# Tuning a minibinder against a Bacillus group-specific protein

The target was a Bacillus protein annotated as group-specific, or possibly one domain of it.

Target sequence: MVQDNYDLLCLGGMLKDLKEDKKQELWIVGNNLKYSEETWKRIKNHFGTTHVIPRFISNSSFSLDGLNPMNARIILLDTWWQNKNAVNLLKSFIPLARQCRQISNI

The site combined helical surfaces with strand and loop residues. An 87-residue minibinder faced it with helices 1 and 3.

Starting binder: PSPAERRLRRLIRRGNRLIRRLERAREEGASAEEIAEIKDQLIDVLEEIIEVLREIRAELPPEEDDGSKEIFDEWIIWQEVIKAELQ

Backbone model:
């Protein structure tokens, strides 16, 4: 077991749970859309195959409009706090989300 | 990254390891004593994270008006809530 990459172990568990419950969504928050998409490509390459299609939370002020956090599993990438939506996420979404994890090493 | 940011990353990694240990312990039906020990270690890590976040927040220049201070204030609150829920 690779013990020095616990972020990947956490992600693996989360992706398994998302596979088993299709009502749940994966939200990925980095400092911007490009970084989030590039990070997701690395996650997919590590796990090889995933049916999960994430929602990327961009810097757009509309990025959170209409979203319901009750079925969201949120991963916060190491740069997430630079996202313009970070305050709104912290105040209004993370407390209601199904799960939220901070990722430090991918 | 600054020294405080590097320390924050290490603490987040340690916290993630402890969260996974706690989840596995619950799934496997570990004893109340084992679960309490994992929680205590996680609380210690959360206290260190809060300290580092306060450090970073305190060192932000006054002219930094982009909302950074509010981000760290809310981040600290979030970590405090997690800590309280463990107790």
């Amino acid at each position: 077991m690779v013990q020095d990459n616990y972020d990947l172990l956490c992600l693996g568990g989360m992706l398994k749970d998302l596979k088993e419950d299709k009502k749940q969504e994966l939200w990925i928050v980095g400092n911007n859309l490009k970084y989030s998409e590039e990070t997701w490509k690395r996650i997919k390459n590590h796990f090889g195959t995933t049916h999960v299609i994430p929602r990327f939370i961009s810097n757009s002020s509309f990025s959170l409009d209409g979203l319901n956090p009750m079925n969201a599993r949120i991963i916060l990438l190491d740069t997430w706090w630079q996202n313009k939506n970070a305050v709104n996420l912290l105040k209004s979404f993370i407390p209601l989300a199904r799960q939220c994890r901070q990722i430090s090493n991918i | 990254p600054s020294p405080a940011e590097r320390r924050l990353r290490r603490l987040i990694r340690r916290g993630n390891r402890l969260i996974r240990r706690l989840e596995r312990a619950r799934e496997e039906g570990a004893s109340a004593e084992e679960i309490a020990e994992i929680k205590d270690q996680l609380i210690d890590v959360l206290e260190e994270i809060i300290e580092v976040l306060r450090e970073i927040r305190a060192e932000l220049p006054p002219e930094e008006d982009d909302g950074s201070k509010e981000i760290f204030d809310e981040w600290i609150i979030w970590q405090e809530v997690i800590k309280a829920e463990l107790q």

All structures and effects on binding described here came from prediction rather than experiment. At each step, a script made substitutions in the parent sequence, meaning the best design so far.

## The contact faces of helices 1 and 3

The first step was E70D. In helix 3, the binder's Glu70 lay against target Val87 and formed a salt bridge with Lys91. The predicted interaction was essentially undisturbed, and the parent sequence was kept. The shorter Asp70 lost the bridge and only grazed Val87, suggesting that the bridge contributed little.

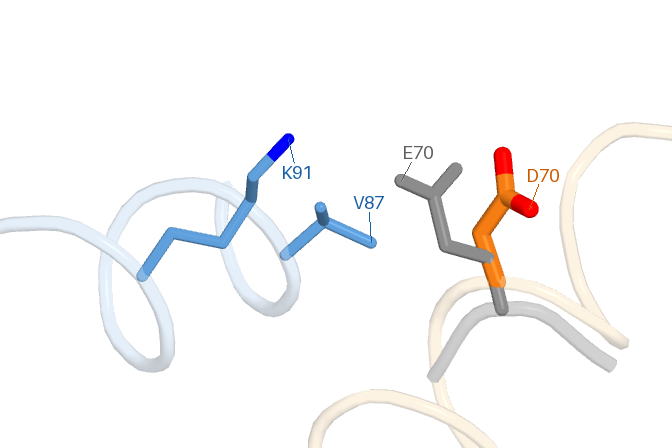
E70D beside Val87 and Lys91, with the old side chain gray, the new one orange and target residues blue. Here and below, any dashes link polar atoms that lie close in one sampled model; the text counts only contacts that most of the models share.

Next came E5D, R9G, I12L and I71M. In helix 1, Glu5 brushed target Trp81, Arg9 paired with Asp78 and Ile12 rested on Gln102; in helix 3, Ile71 contacted Trp81, Ala86 and Val87. The variant was predicted to be strongly detrimental. Met71 traded Ala86 for Leu90, while the other three kept faint contacts at most. Glycine removed a salt bridge and may have loosened the helix, but no substitution was isolated.

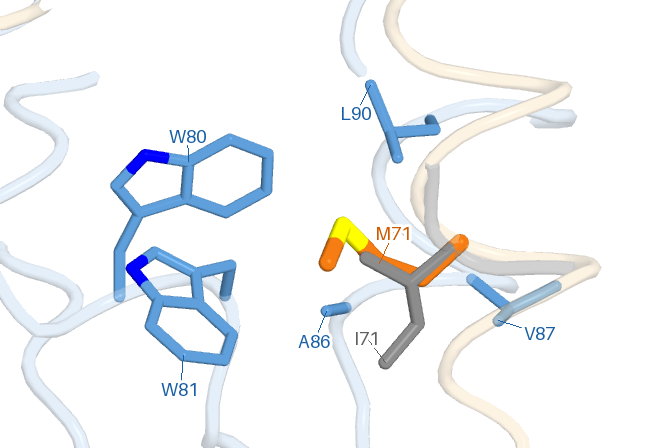
I71M among target Trp80, Trp81, Ala86, Val87 and Leu90.

G15Q, I71V, W75Y and W78F followed. Binder Gly15 had no steady partner, and Ile71 sat as before. Trp75 met target Trp80, Trp81 and Gln102, while Trp78 spanned Leu76, Leu90, Ile94, Cys100 and Gln102. The combination destabilized the modelled binding. Val71 and Tyr75 kept their partners and Gln15 hydrogen-bonded to Gln102, but Phe78 no longer reached Leu76 or Cys100. The smaller ring may have underfilled this hydrophobic pocket.

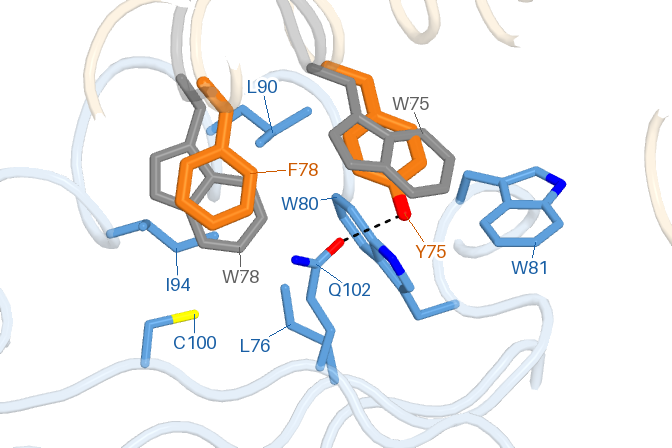
W78F and W75Y near target Leu76, Trp80, Trp81, Cys100 and Gln102.

The next step combined I12L, N16R, I19L and W75Y. Binder Asn16 hydrogen-bonded to target Asp7 and the Gln102 backbone, Ile19 skimmed Arg101, and Ile12 and Trp75 both contacted Gln102. This binder fell far short of the parent sequence in the prediction. It could not be placed reliably on the target, so there were no contacts to explain the loss.

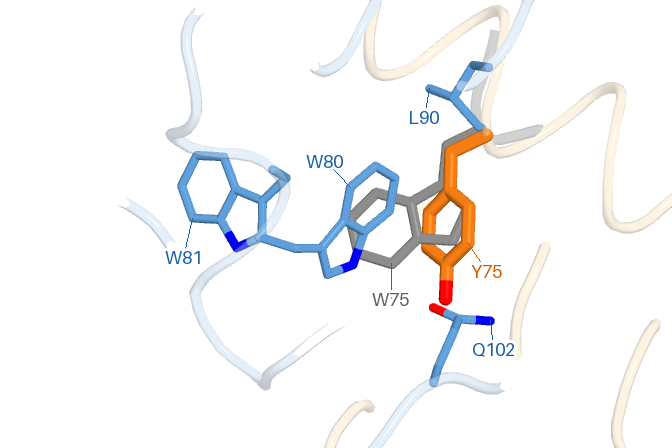
W75Y overlaid on the earlier design's pose, near target Trp80, Trp81 and Gln102.

## The surfaces around target Tyr6 and Leu90

R17F and E74L changed both helices. Binder Arg17 lay on target Tyr6, and Glu74 against Leu90 and Lys91. Predicted affinity rose sharply, and the pair entered the parent sequence. Phe17 stayed on Tyr6, while Leu74 kept both partners and added Val87. Leucine plausibly suited this largely nonpolar patch better than a carboxylate, which is costly to strip of water, although the pair was only assessed together.

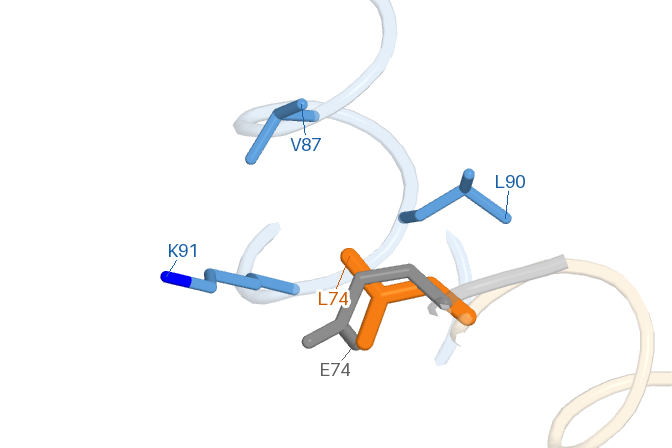
E74L against target Val87, Leu90 and Lys91.

Then came N16H, I19V, E70L and F72Y. Besides its hydrogen bonds, binder Asn16 now touched target Tyr6 and Cys10. Ile19 rested on Arg101, Glu70 bridged to Lys91, and Phe72 lay on Trp81. The modelled interaction was severely undermined, and no dependable pose emerged. Disruption of the Asn16 bonds was one possible cause among several.

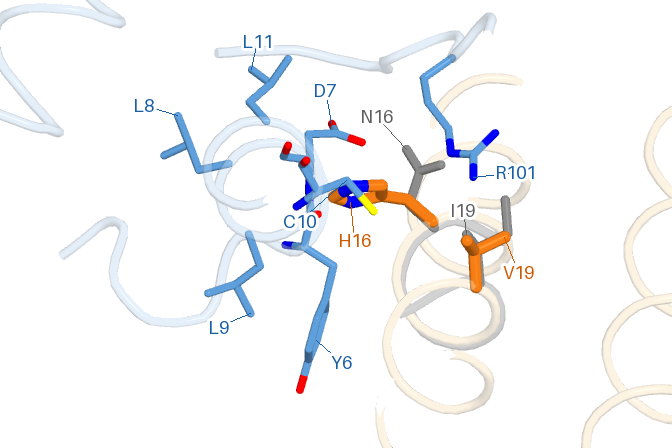
N16H and I19V overlaid on the earlier design's pose, near target Tyr6, Asp7, Cys10 and Arg101.

The following step introduced F17R, D65P, S68R and I71V. Binder Phe17 touched target Tyr6 and Ile71 touched Trp81, Ala86 and Val87; loop residue Asp65 and helix 3 residue Ser68 had no steady partners. The set was predicted to be beneficial and was carried forward. The restored Arg17 still met Tyr6, Val71 let go of Val87, and Arg68 reached Trp81. Arginine can lie favorably across an aromatic ring, and Pro65, still without a partner, may have stiffened the loop. Their separate contributions remained unknown.

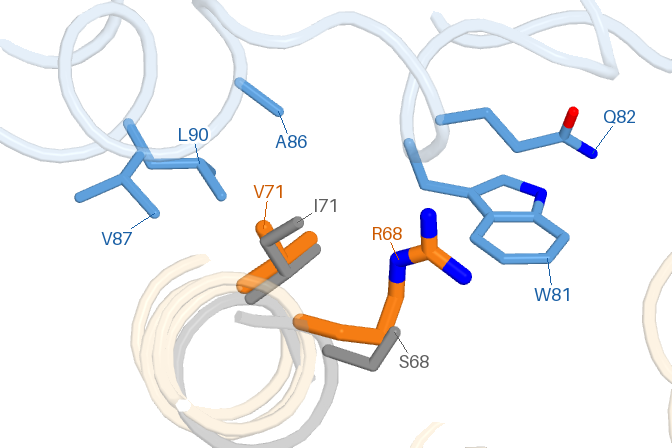
I71V and S68R near target Trp81, Ala86 and Val87.

R13Q replaced a helix 1 arginine that hydrogen-bonded to target Ser104 and Asn105. The computed effect on binding was neutral, so Arg13 stayed. Gln13 only brushed Asn5, Tyr6, Asp7 and Ser104. The lost bonds were apparently dispensable, perhaps because water could replace them.

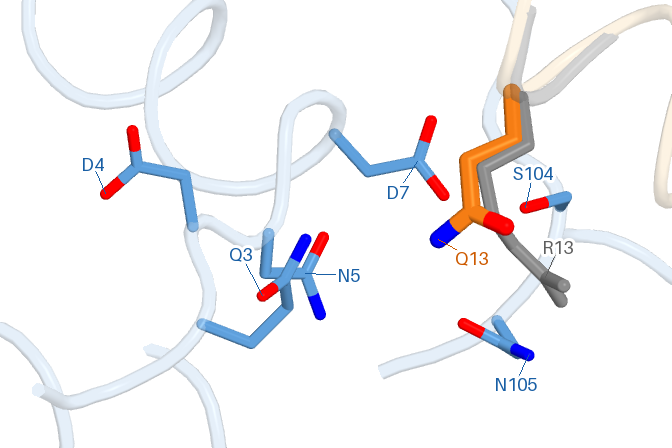
R13Q near target Asp7, Ser104 and Asn105.

## Target Trp81 and the neighboring polar residues

R17N and V71L altered the binder residues lying on target Tyr6 and on Trp81 and Ala86, respectively. The variant greatly underperformed the parent sequence in the model. Asn17 scarcely reached Tyr6, whereas Leu71 added Trp80, Val87 and Leu90. Elsewhere, binder Leu74 lost Val87 and Gln79 lost a hydrogen bond to Gln102. Either poorer coverage of Tyr6 or crowding by leucine could have been responsible; extra contacts did not guarantee a better fit.

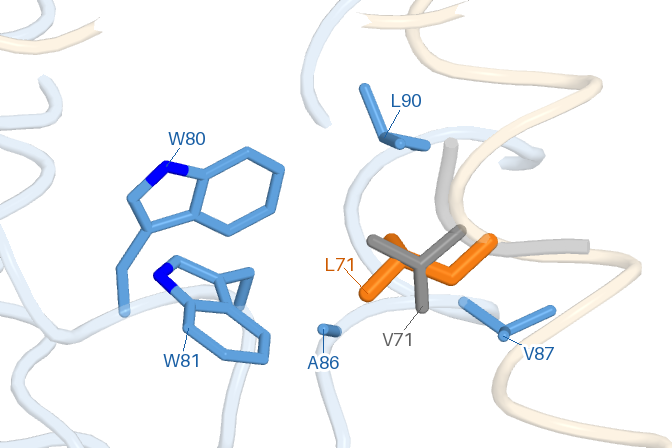
V71L among target Trp80, Trp81, Ala86, Val87 and Leu90.

N16R was then paired with R68V. Binder Asn16 bonded to target Asp7 and the Gln102 backbone and touched Cys10, while Arg68 lay on Trp81. Predicted affinity dropped steeply. Arg16 formed a salt bridge with Asp7 and kept the backbone bond but lost Cys10; Val68 still touched Trp81. Every variant replacing Asn16 with something larger fared much worse, suggesting a tight space, though each carried other substitutions.

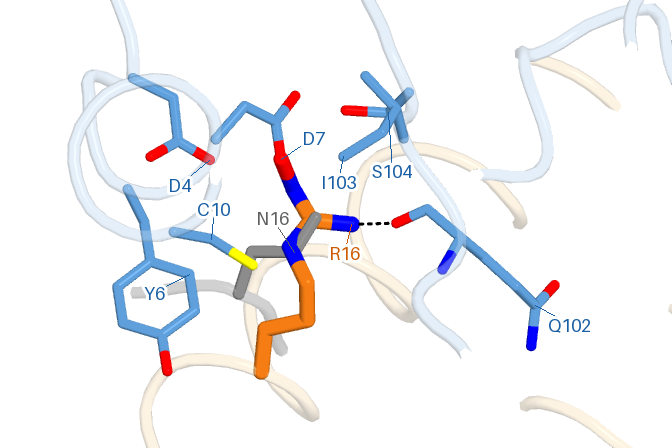
N16R near target Asp7, Cys10 and Gln102.

F72S alone removed the binder's phenyl ring from target Trp81. The predicted interaction was weakened. Ser72 made no steady contact, so this single substitution pointed to the value of a large nonpolar side chain against the tryptophan.

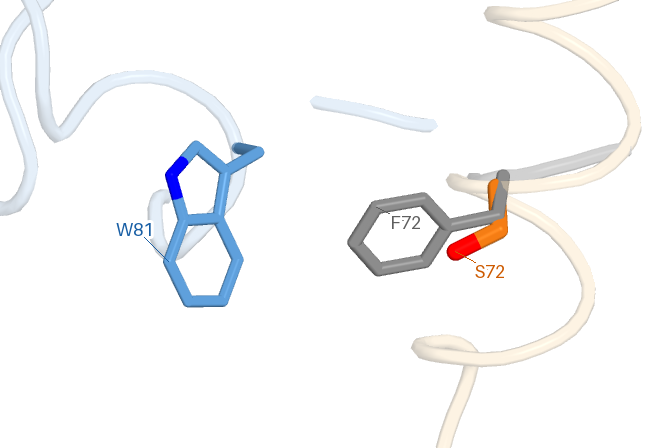
F72S beside target Trp81.

R9K changed the binder arginine that paired with target Asp78 and rested on Ser104. It proved inconsequential in the prediction and was not adopted. Lys9 lost Ser104 but preserved the salt bridge, suggesting that either positive side chain could serve.

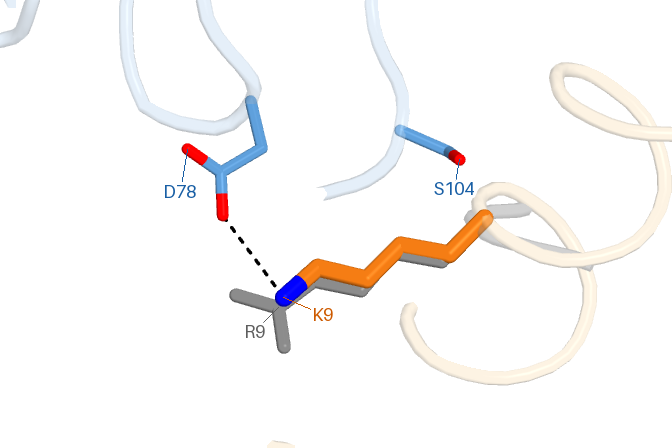
R9K near target Asp78 and Ser104.

## The target's first helix and the rim of the site

R20V replaced a helix 1 arginine that only grazed target Leu9 and Cys10. It stabilized the computed binding and joined the parent sequence. Val20 nestled against Tyr6, Leu9 and Cys10, while binder Arg13 gained packing on Asp7 and Asn16 on Tyr6. A compact hydrophobic side chain probably fitted this nonpolar surface better than a long, charged one.

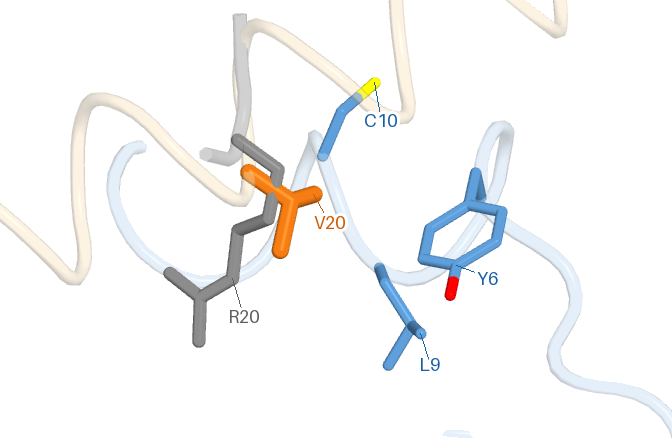
R20V against target Tyr6, Leu9 and Cys10.

E5Q removed the charge from a binder residue that lightly touched target Trp81. The variant performed like the parent sequence in the model, and Glu5 remained. Gln5 made equally faint contact, consistent with a peripheral position where charge mattered little.

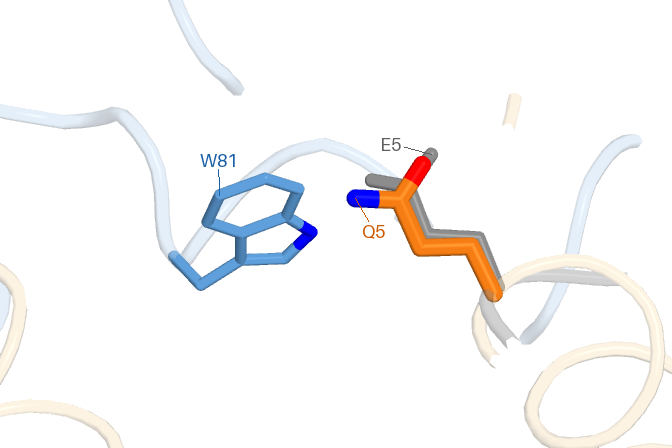
E5Q beside target Trp81.

E5A, I19N, E23Q and F72Y came together. Binder Glu5 brushed target Trp81 and Phe72 lay on it, while Ile19 and Glu23 met Arg101 through packing and a salt bridge, respectively. Predicted affinity decreased. Asn19 still touched Arg101, but Ala5 and Gln23 had no steady partners, and Tyr72 hardly reached Trp81. The missing bridge and weaker ring contact were both plausible causes.

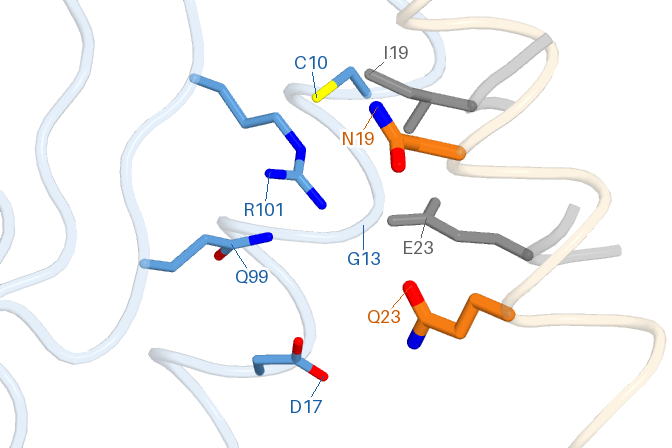
I19N and E23Q near target Cys10, Gln99 and Arg101.

R68E and F72L replaced two binder residues resting on target Trp81. The modelled interaction was undermined. Neither Glu68 nor Leu72 held a steady contact. Uncovering Trp81 likely explained the loss, in keeping with F72S.

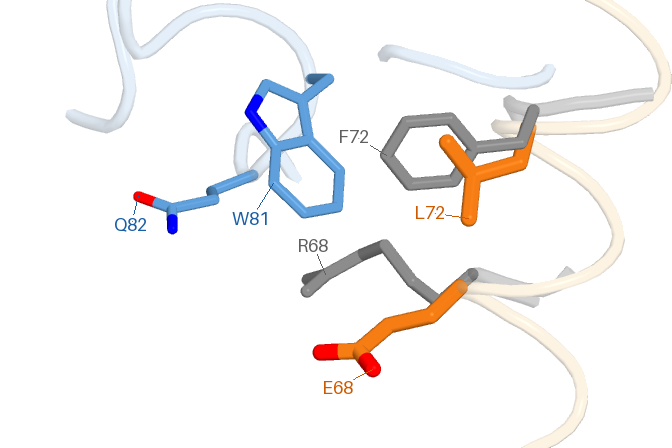
R68E and F72L near target Trp81 and Gln82.

## What the interface asked of a binder

The best design emerged from the R20V step and carried R20V, D65P, S68R, I71V and E74L. It was predicted to bind far better than the starting binder, with a confidently modelled interface.

Final binder: PSPAERRLRRLIRRGNRLIVRLERAREEGASAEEIAEIKDQLIDVLEEIIEVLREIRAELPPEEPDGRKEVFDLWIIWQEVIKAELQ

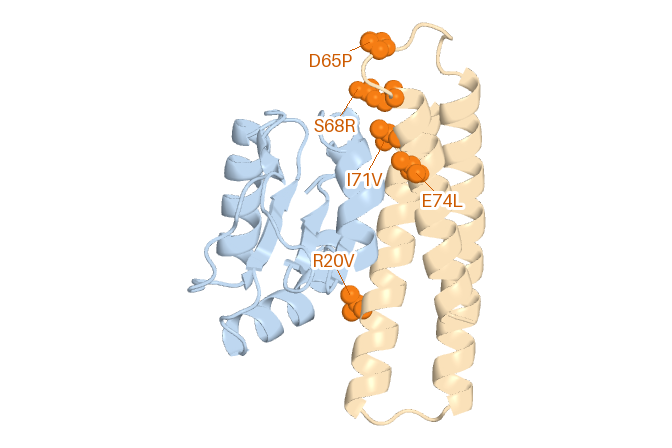
The final complex, with the target pale blue, the binder pale orange and side chains differing from the start as orange spheres.

On helix 1, the predictions favored a compact hydrophobic residue at position 20, against target Tyr6, Leu9 and Cys10. The best design also kept Asn16 bonded to Asp7 and the Gln102 backbone, a long side chain at 17 over Tyr6, a positive charge at 9 for Asp78, and Ile19 and Glu23 beside Arg101. Conservative substitutions were tolerated at binder positions 5, 9, 13 and 70.

On helix 3, the predictions favored covering target Trp81 with Phe72, flanked by Arg68, Val71 and Trp75. They also favored Leu74 against Val87 and Leu90, and Trp78 in the pocket lined by Leu76, Ile94 and Cys100.

The clearest thing to avoid was stripping the ring from binder position 72. Larger residues at 16, leucine or methionine at 71, glycine at 9 and a smaller ring at 78 also accompanied predicted losses, but only in combinations, which made them more tentative warnings.